A nanobody against a regulator of ribonuclease activity B domain-containing protein

The surface covered by this nanobody combined a helical patch, a set of strands bearing both hydrophobic and acidic side chains, and the loops beside them. It belonged to a regulator of ribonuclease activity B domain-containing protein from Pseudomonadota. All structures and changes in binding described here were computed, not measured.

Target sequence: MISFNLKADEIKSDSDFPDDENGRVLLQMKERGDDLSKPRKIDFVVIFLNHSSAELFASHFKKLGYEVIINNSKTIDTHPWDVIIQKNMIPTHRDITVFEDELGEYAATMSGRTDGWGGFVQQK

Starting nanobody sequence: QVQLQESGGGLVQPGGSLRLSCAASGFGERPSTMSWVRQAPGEGREWVSSIIVRPGTIYYADSVKGRFTIARDNVKNTLYLLMDSLKSDDTAVYYCAKAFFYFYDIDEYDYWGQGTQVTVSS

Predicted complex (target, then binder):
Amino acid sequence: MISFNLKADEIKSDSDFPDDENGRVLLQMKERGDDLSKPRKIDFVVIFLNHSSAELFASHFKKLGYEVIINNSKTIDTHPWDVIIQKNMIPTHRDITVFEDELGEYAATMSGRTDGWGGFVQQK
Amino acid sequence: QVQLQESGGGLVQPGGSLRLSCAASGFGERPSTMSWVRQAPGEGREWVSSIIVRPGTIYYADSVKGRFTIARDNVKNTLYLLMDSLKSDDTAVYYCAKAFFYFYDIDEYDYWGQGTQVTVSS
């Protein structure tokens, strides 16, 4: 997996596409025609070893008003429980990263961690 | 290195069944789309089915609804397409494909396998 890193490095950017994982994903979305100014539902994935931690984490964000999905996905052997926090937002690098950090900080108190984000492409 | 490898194609009579497999390696486990896309001889690509790896949402083209089933084994990181009630119109090369974004009903993806031939002889 190589061409995207070179492209991100070569495009000395404005602040919208910093040279990190989230910046590279956002730039790829834009290059495929995504109108990044449009809000959309973003799924943020947080993973846990056990069901009780996943439920406690999910309950917290449900109380804050988020739509939350819990799945026993088994995608990661050591953390088979997914909690998906759905947030309607404009996907700027800052807002994605700040929310991932918030999720990660709380998840760490329950031996969980973030595992990426995704959302549907929005064409202009 | 990202790699997609299809298998399970072959020759089958109308009304028959096949199960296609796509082994995926070199991917992270982040939210993404995996799809089956087919191409008949002399035709453009036609989207068949997608699964959004997380949260697991599944979509089908109208032409295959009720006959095809997409599934993913998360532990083996393998995508399947169970094809039942096959028709001659299903004859095509079937590709496994992946995008790092949520897509369905499209035929452009970031990664492609080599394809596996399905032939339904009438």

Residues were numbered sequentially along each chain, without an antibody numbering scheme. All three binding loops, CDR1, CDR2 and CDR3, met the target in the starting model. Each variant was built from and compared with the parent sequence, meaning the best design up to that point.

The first variant carried Y109N in CDR3, and its predicted effect was negative. The tyrosine had only grazed target R32, yet with asparagine the nanobody could not be placed confidently. So marginal a contact did not explain the loss.

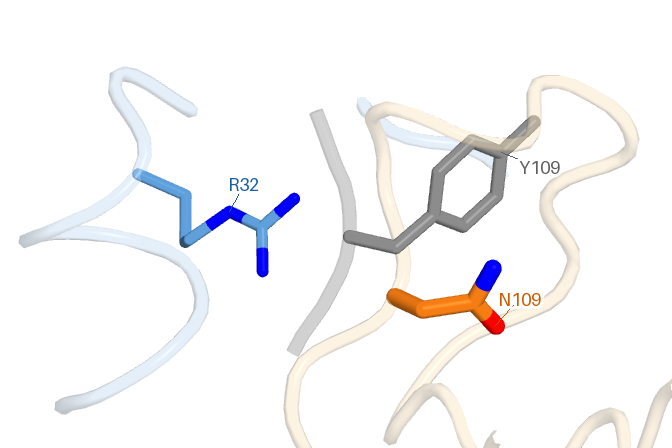
Y109N beside target R32, with the old side chain in gray, the new one in orange and the target in blue. Dashes in these pictures mark polar contacts in a single prediction; only those that persist from model to model count as bonds in the text.

Y102V, also in CDR3, had a strongly negative predicted effect. The tyrosine had hydrogen-bonded to target D43 and lain against D43, G118, G119 and F120, whereas the valine variant gave no reliable complex. Glycines leave backbone exposed for a flat ring to cover, and a short, branched valine probably could neither cover it nor reach the aspartate.

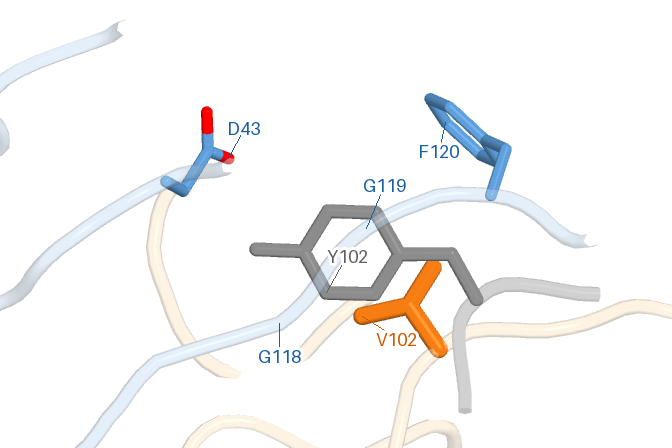
Y102V with target D43, G118, G119 and F120.

For Y102K/D110N, the predicted effect was strongly negative. The pair removed both the tyrosine and the charge with which binder D110 had formed a salt bridge to target R32, and the binding mode became uncertain. The cost could not be divided between the mutations.

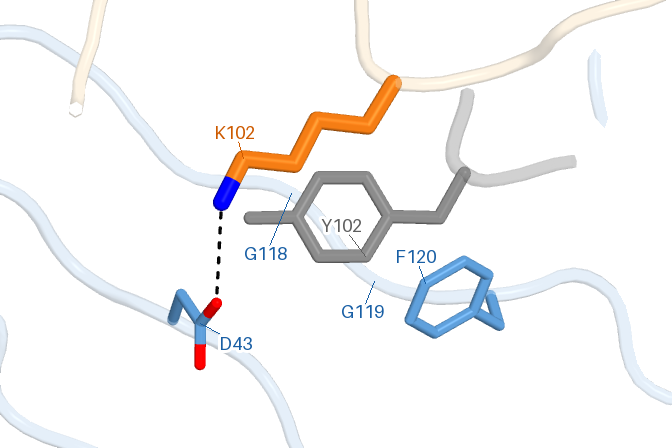
Y102K with target D43, G118, G119 and F120.

Combining R30M/Y102V gave a large negative predicted effect. In CDR1, R30 had hydrogen-bonded to the backbone of target W117, which a methionine side chain would be unlikely to do. No dependable model emerged, but Y102V alone had already had that result, so the variant said little about position 30.

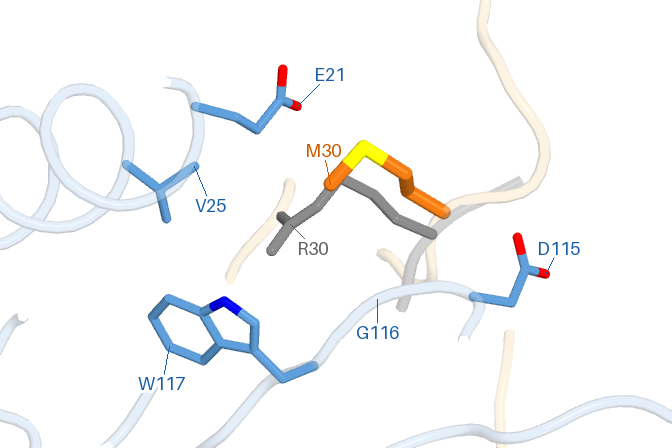
R30M, overlaid on the parent's pose, with target E21, V25, D115, G116 and W117.

The predicted effect of F103S in CDR3 was positive, and this variant became the parent sequence. Phenylalanine had rested against target R32, while serine merely brushed target F120. Elsewhere, binder P31 gained packing on target G118, binder R54 a backbone hydrogen bond to target N71, and framework N74 packing on target S73. Removing a bulky ring may have let the rest of the nanobody settle more favorably, a reminder that a side chain can touch the target without helping.

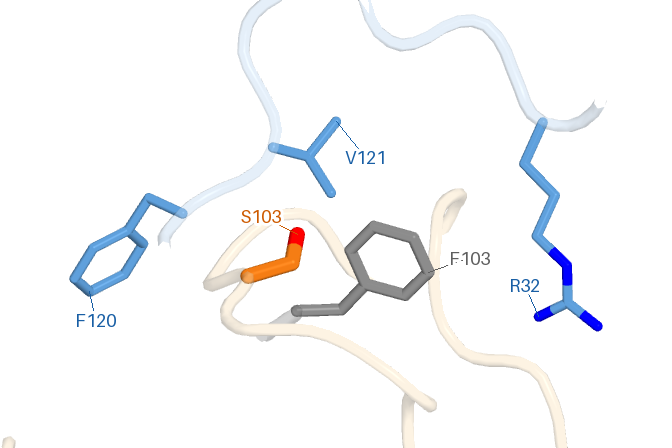
F103S with target R32, F120 and V121.

On this background, Y102L had a strongly negative predicted effect. Besides its side-chain contacts, the parent's tyrosine made backbone-to-backbone hydrogen bonds with target G119 and V121. Leucine could in principle have kept those, but the complex was no longer modelled with confidence. Hydrophobic bulk without a ring or hydroxyl was apparently insufficient.

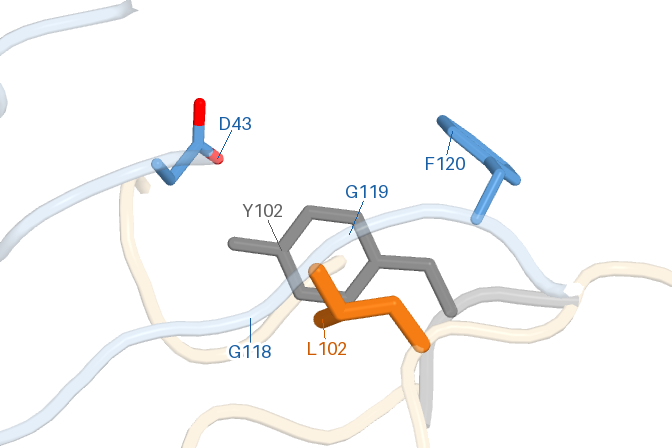
Y102L, overlaid on the parent's pose, with target D43, G118, G119 and F120.

In CDR2, R54H produced a large negative predicted effect. Arginine had stretched across target V45 and T75 and formed salt bridges with target D82 and D115. The histidine variant found no convincing placement. Being shorter and mostly uncharged at neutral pH, histidine was probably a poor partner for these aspartates.

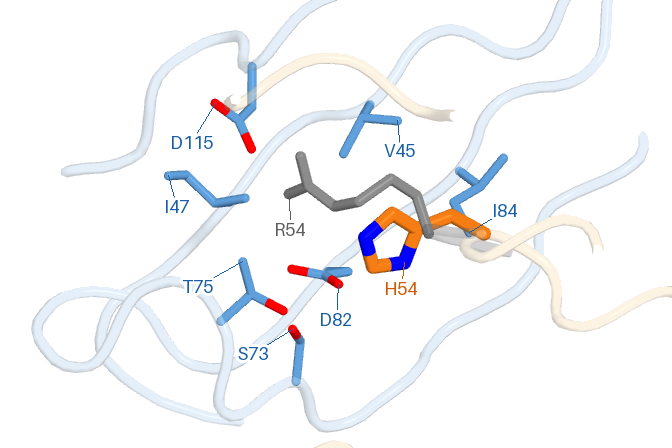
R54H among target residues including V45, T75, D82 and D115.

The CDR3 pair F100L/E108Q had a strongly positive predicted effect, and both mutations joined F103S in the parent sequence. Leucine packed against target Q28, which phenylalanine had hardly reached. Binder E108 had touched target V121 and hydrogen-bonded to target Q123. Glutamine kept the V121 contact but turned to target R32, packing against it and hydrogen-bonding to its backbone. An amide can donate a hydrogen bond to a backbone carbonyl, as a charged carboxylate cannot, which may have favored the switch. The recently gained packing on target G118 and S73 disappeared, and this variant alone could not show which mutation mattered more.

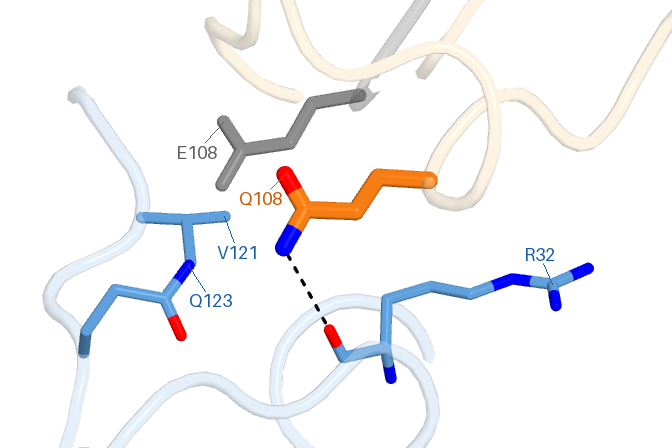
E108Q with target R32, V121 and Q123.

With Q108G, the predicted effect was strongly negative. Glycine gave up the hydrogen bond to target R32 and the packing on R32 and V121, retaining only a faint touch on the arginine. Binder R30 also lost its bond to the target W117 backbone, although binder Y59 regained a contact with target F120 seen in the starting model. The glutamine side chain seemed to anchor this part of CDR3, and glycine's flexibility may have added to the cost.

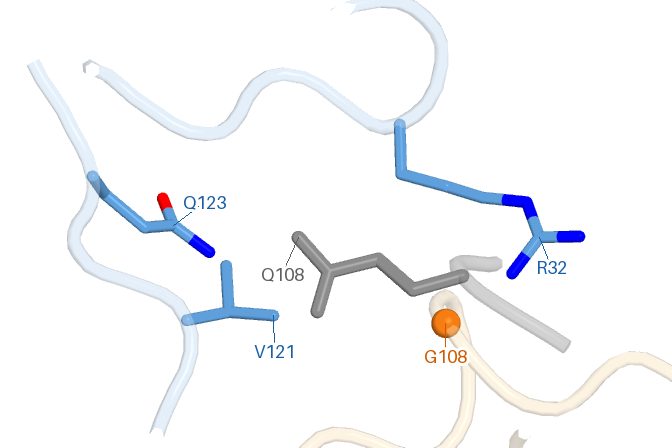
Q108G with target R32, V121 and Q123.

Y104R in CDR3 gave a positive predicted effect and was carried into the parent sequence. Tyrosine had leaned on target F120, whereas arginine made no lasting contact with the target, and binder Y59 packed on F120 instead. Removing one ring may have made room for another. However, the same Y59 contact had appeared with Q108G, so it was no guarantee of improvement and at most a partial explanation.

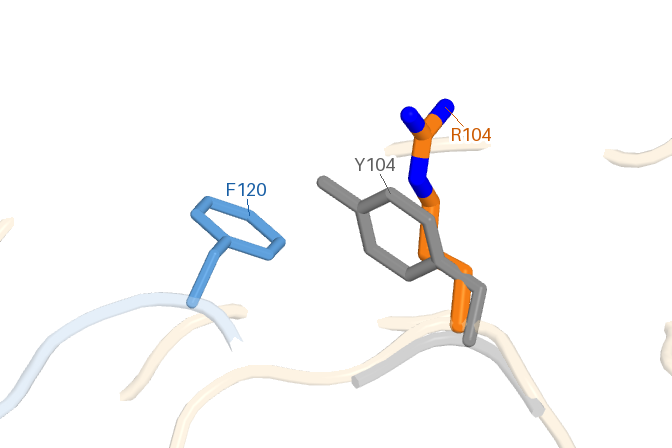
Y104R with target F120.

The CDR1 mutation P31H was strongly negative in its predicted effect. Proline had fitted against target V45, G116 and W117. Histidine lost V45 but kept the others and added a hydrogen bond to the W117 backbone, while binder P55 gained a backbone bond to target N71. Against this, binder E29 left target T75, binder Y102 lost its backbone bond to target G119, and binder Q108 stopped packing on target R32. The larger residue probably shifted the whole interface, at a cost the new hydrogen bonds did not repay.

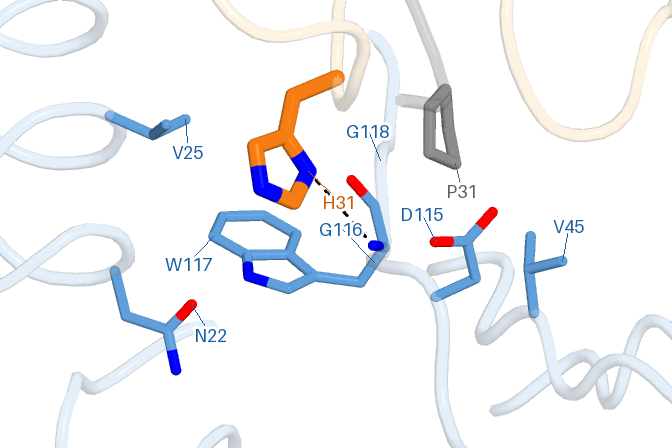
P31H among target residues including V45, G116, W117 and G118.

Y102N had a large negative predicted effect. Asparagine still touched target G119 and F120 and kept the backbone bond with V121, but lost target D43, G118 and the backbone bond with G119. Other contacts rearranged too, with binder F101 trading target V121 for V25. A small polar residue could apparently occupy the site without spanning it as tyrosine had.

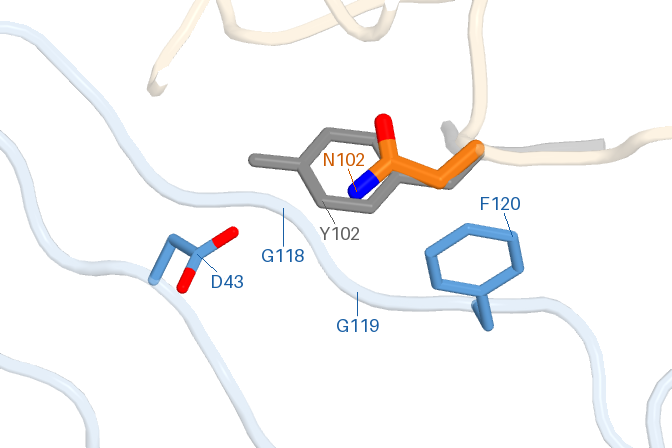
Y102N with target D43, G118, G119 and F120.

The predicted effect of Y102R was strongly negative as well. Arginine offered length and a charge complementary to target D43, yet no trustworthy bound arrangement resulted. Together with the other replacements, this suggested that the site favored tyrosine's particular combination of a flat ring and a terminal hydroxyl.

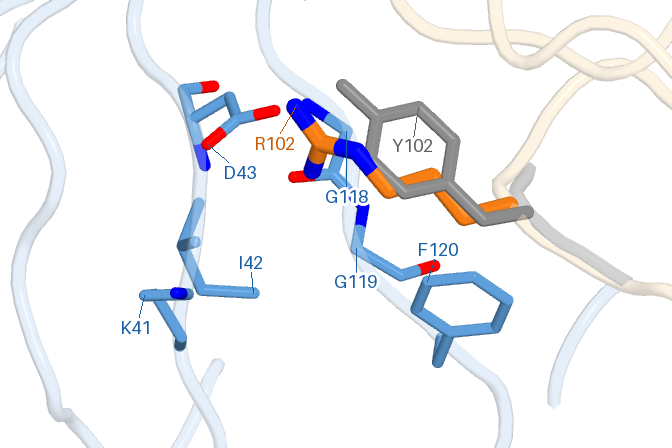
Y102R, overlaid on the parent's pose, with target K41, I42, D43, G118, G119 and F120.

L100F restored the starting residue, with a negative predicted effect. In this parent sequence, leucine sat against target V25, whereas phenylalanine only skimmed target R32. Binder R30 lost a salt bridge to target E21, and binder P31 came away from target V45 and G116. The ring seemed to fit the helical patch less well and to disturb CDR1. Because binder Q108 stayed in place, the comparison indicated that leucine contributed in its own right.

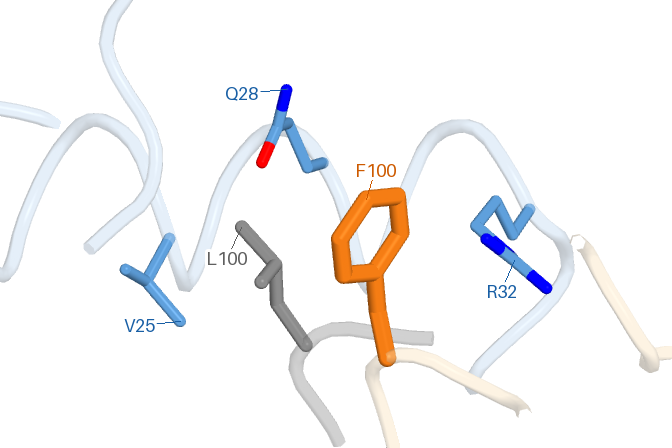
L100F with target V25, Q28 and R32.

At the end of CDR3, Y111D brought a strongly negative predicted effect. Tyrosine had hydrogen-bonded to target Q28, while aspartate held no stable target contact. CDR1 also lost packing, from E29 to target T75 and from P31 to target V45 and G116. Aspartate was probably too short to reach the glutamine, and the ring may also have helped orient the loops.

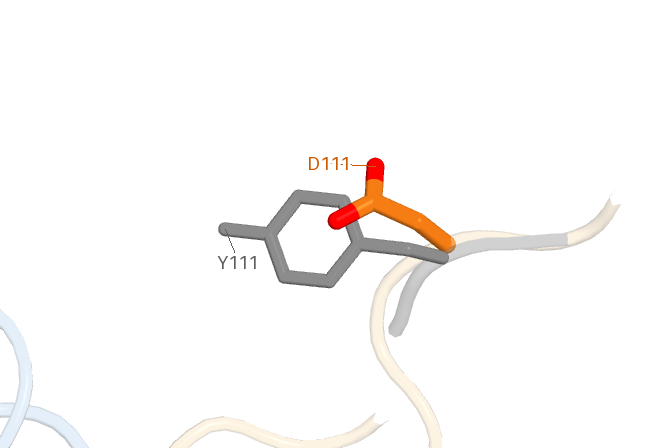
Y111D, with the parent overlaid on the variant's pose and no target residue near enough to be drawn.

The best design overall carried F100L/F103S/Y104R/E108Q. Relative to the start, the predicted effect on binding was strongly positive, and the interface was modelled with confidence.

Final nanobody sequence: QVQLQESGGGLVQPGGSLRLSCAASGFGERPSTMSWVRQAPGEGREWVSSIIVRPGTIYYADSVKGRFTIARDNVKNTLYLLMDSLKSDDTAVYYCAKALFYSRDIDQYDYWGQGTQVTVSS

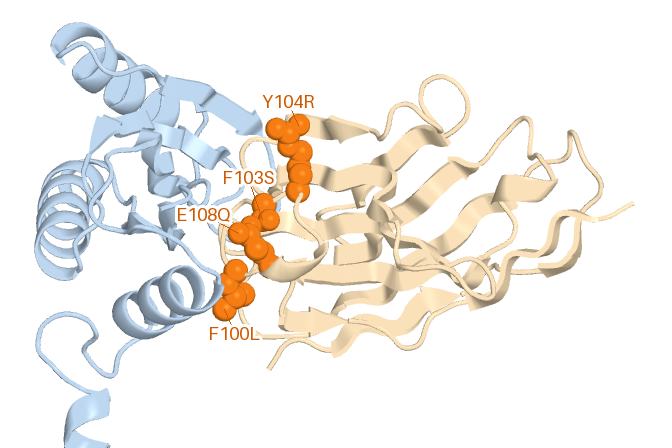
The final complex, with the target in pale blue, the nanobody in pale orange and the side chains that differ from the start as orange spheres.

Across the target's strands and adjoining loops, the predictions favored a tyrosine at binder position 102 to cover target G118 to F120 and reach D43, a long, positively charged arginine at 54 for target D82 and D115, and a compact proline at 31 against target V45, G116 and W117. On the helical patch, they favored leucine at binder position 100 near target V25, glutamine at 108 for the target R32 backbone, and tyrosine at 111 for target Q28. Binder F101 also packed on this patch, and binder R30 and D110 formed salt bridges with target E21 and R32, respectively, though none of these was mutated alone.

The predictions argued against replacing binder Y102, shortening the side chains at 54, 108, 109 or 111, or enlarging the one at 31. They also preferred leucine, serine and arginine to the starting aromatic residues at 100, 103 and 104, so a ring appeared worth keeping only where its shape and hydrogen bonding suited the site.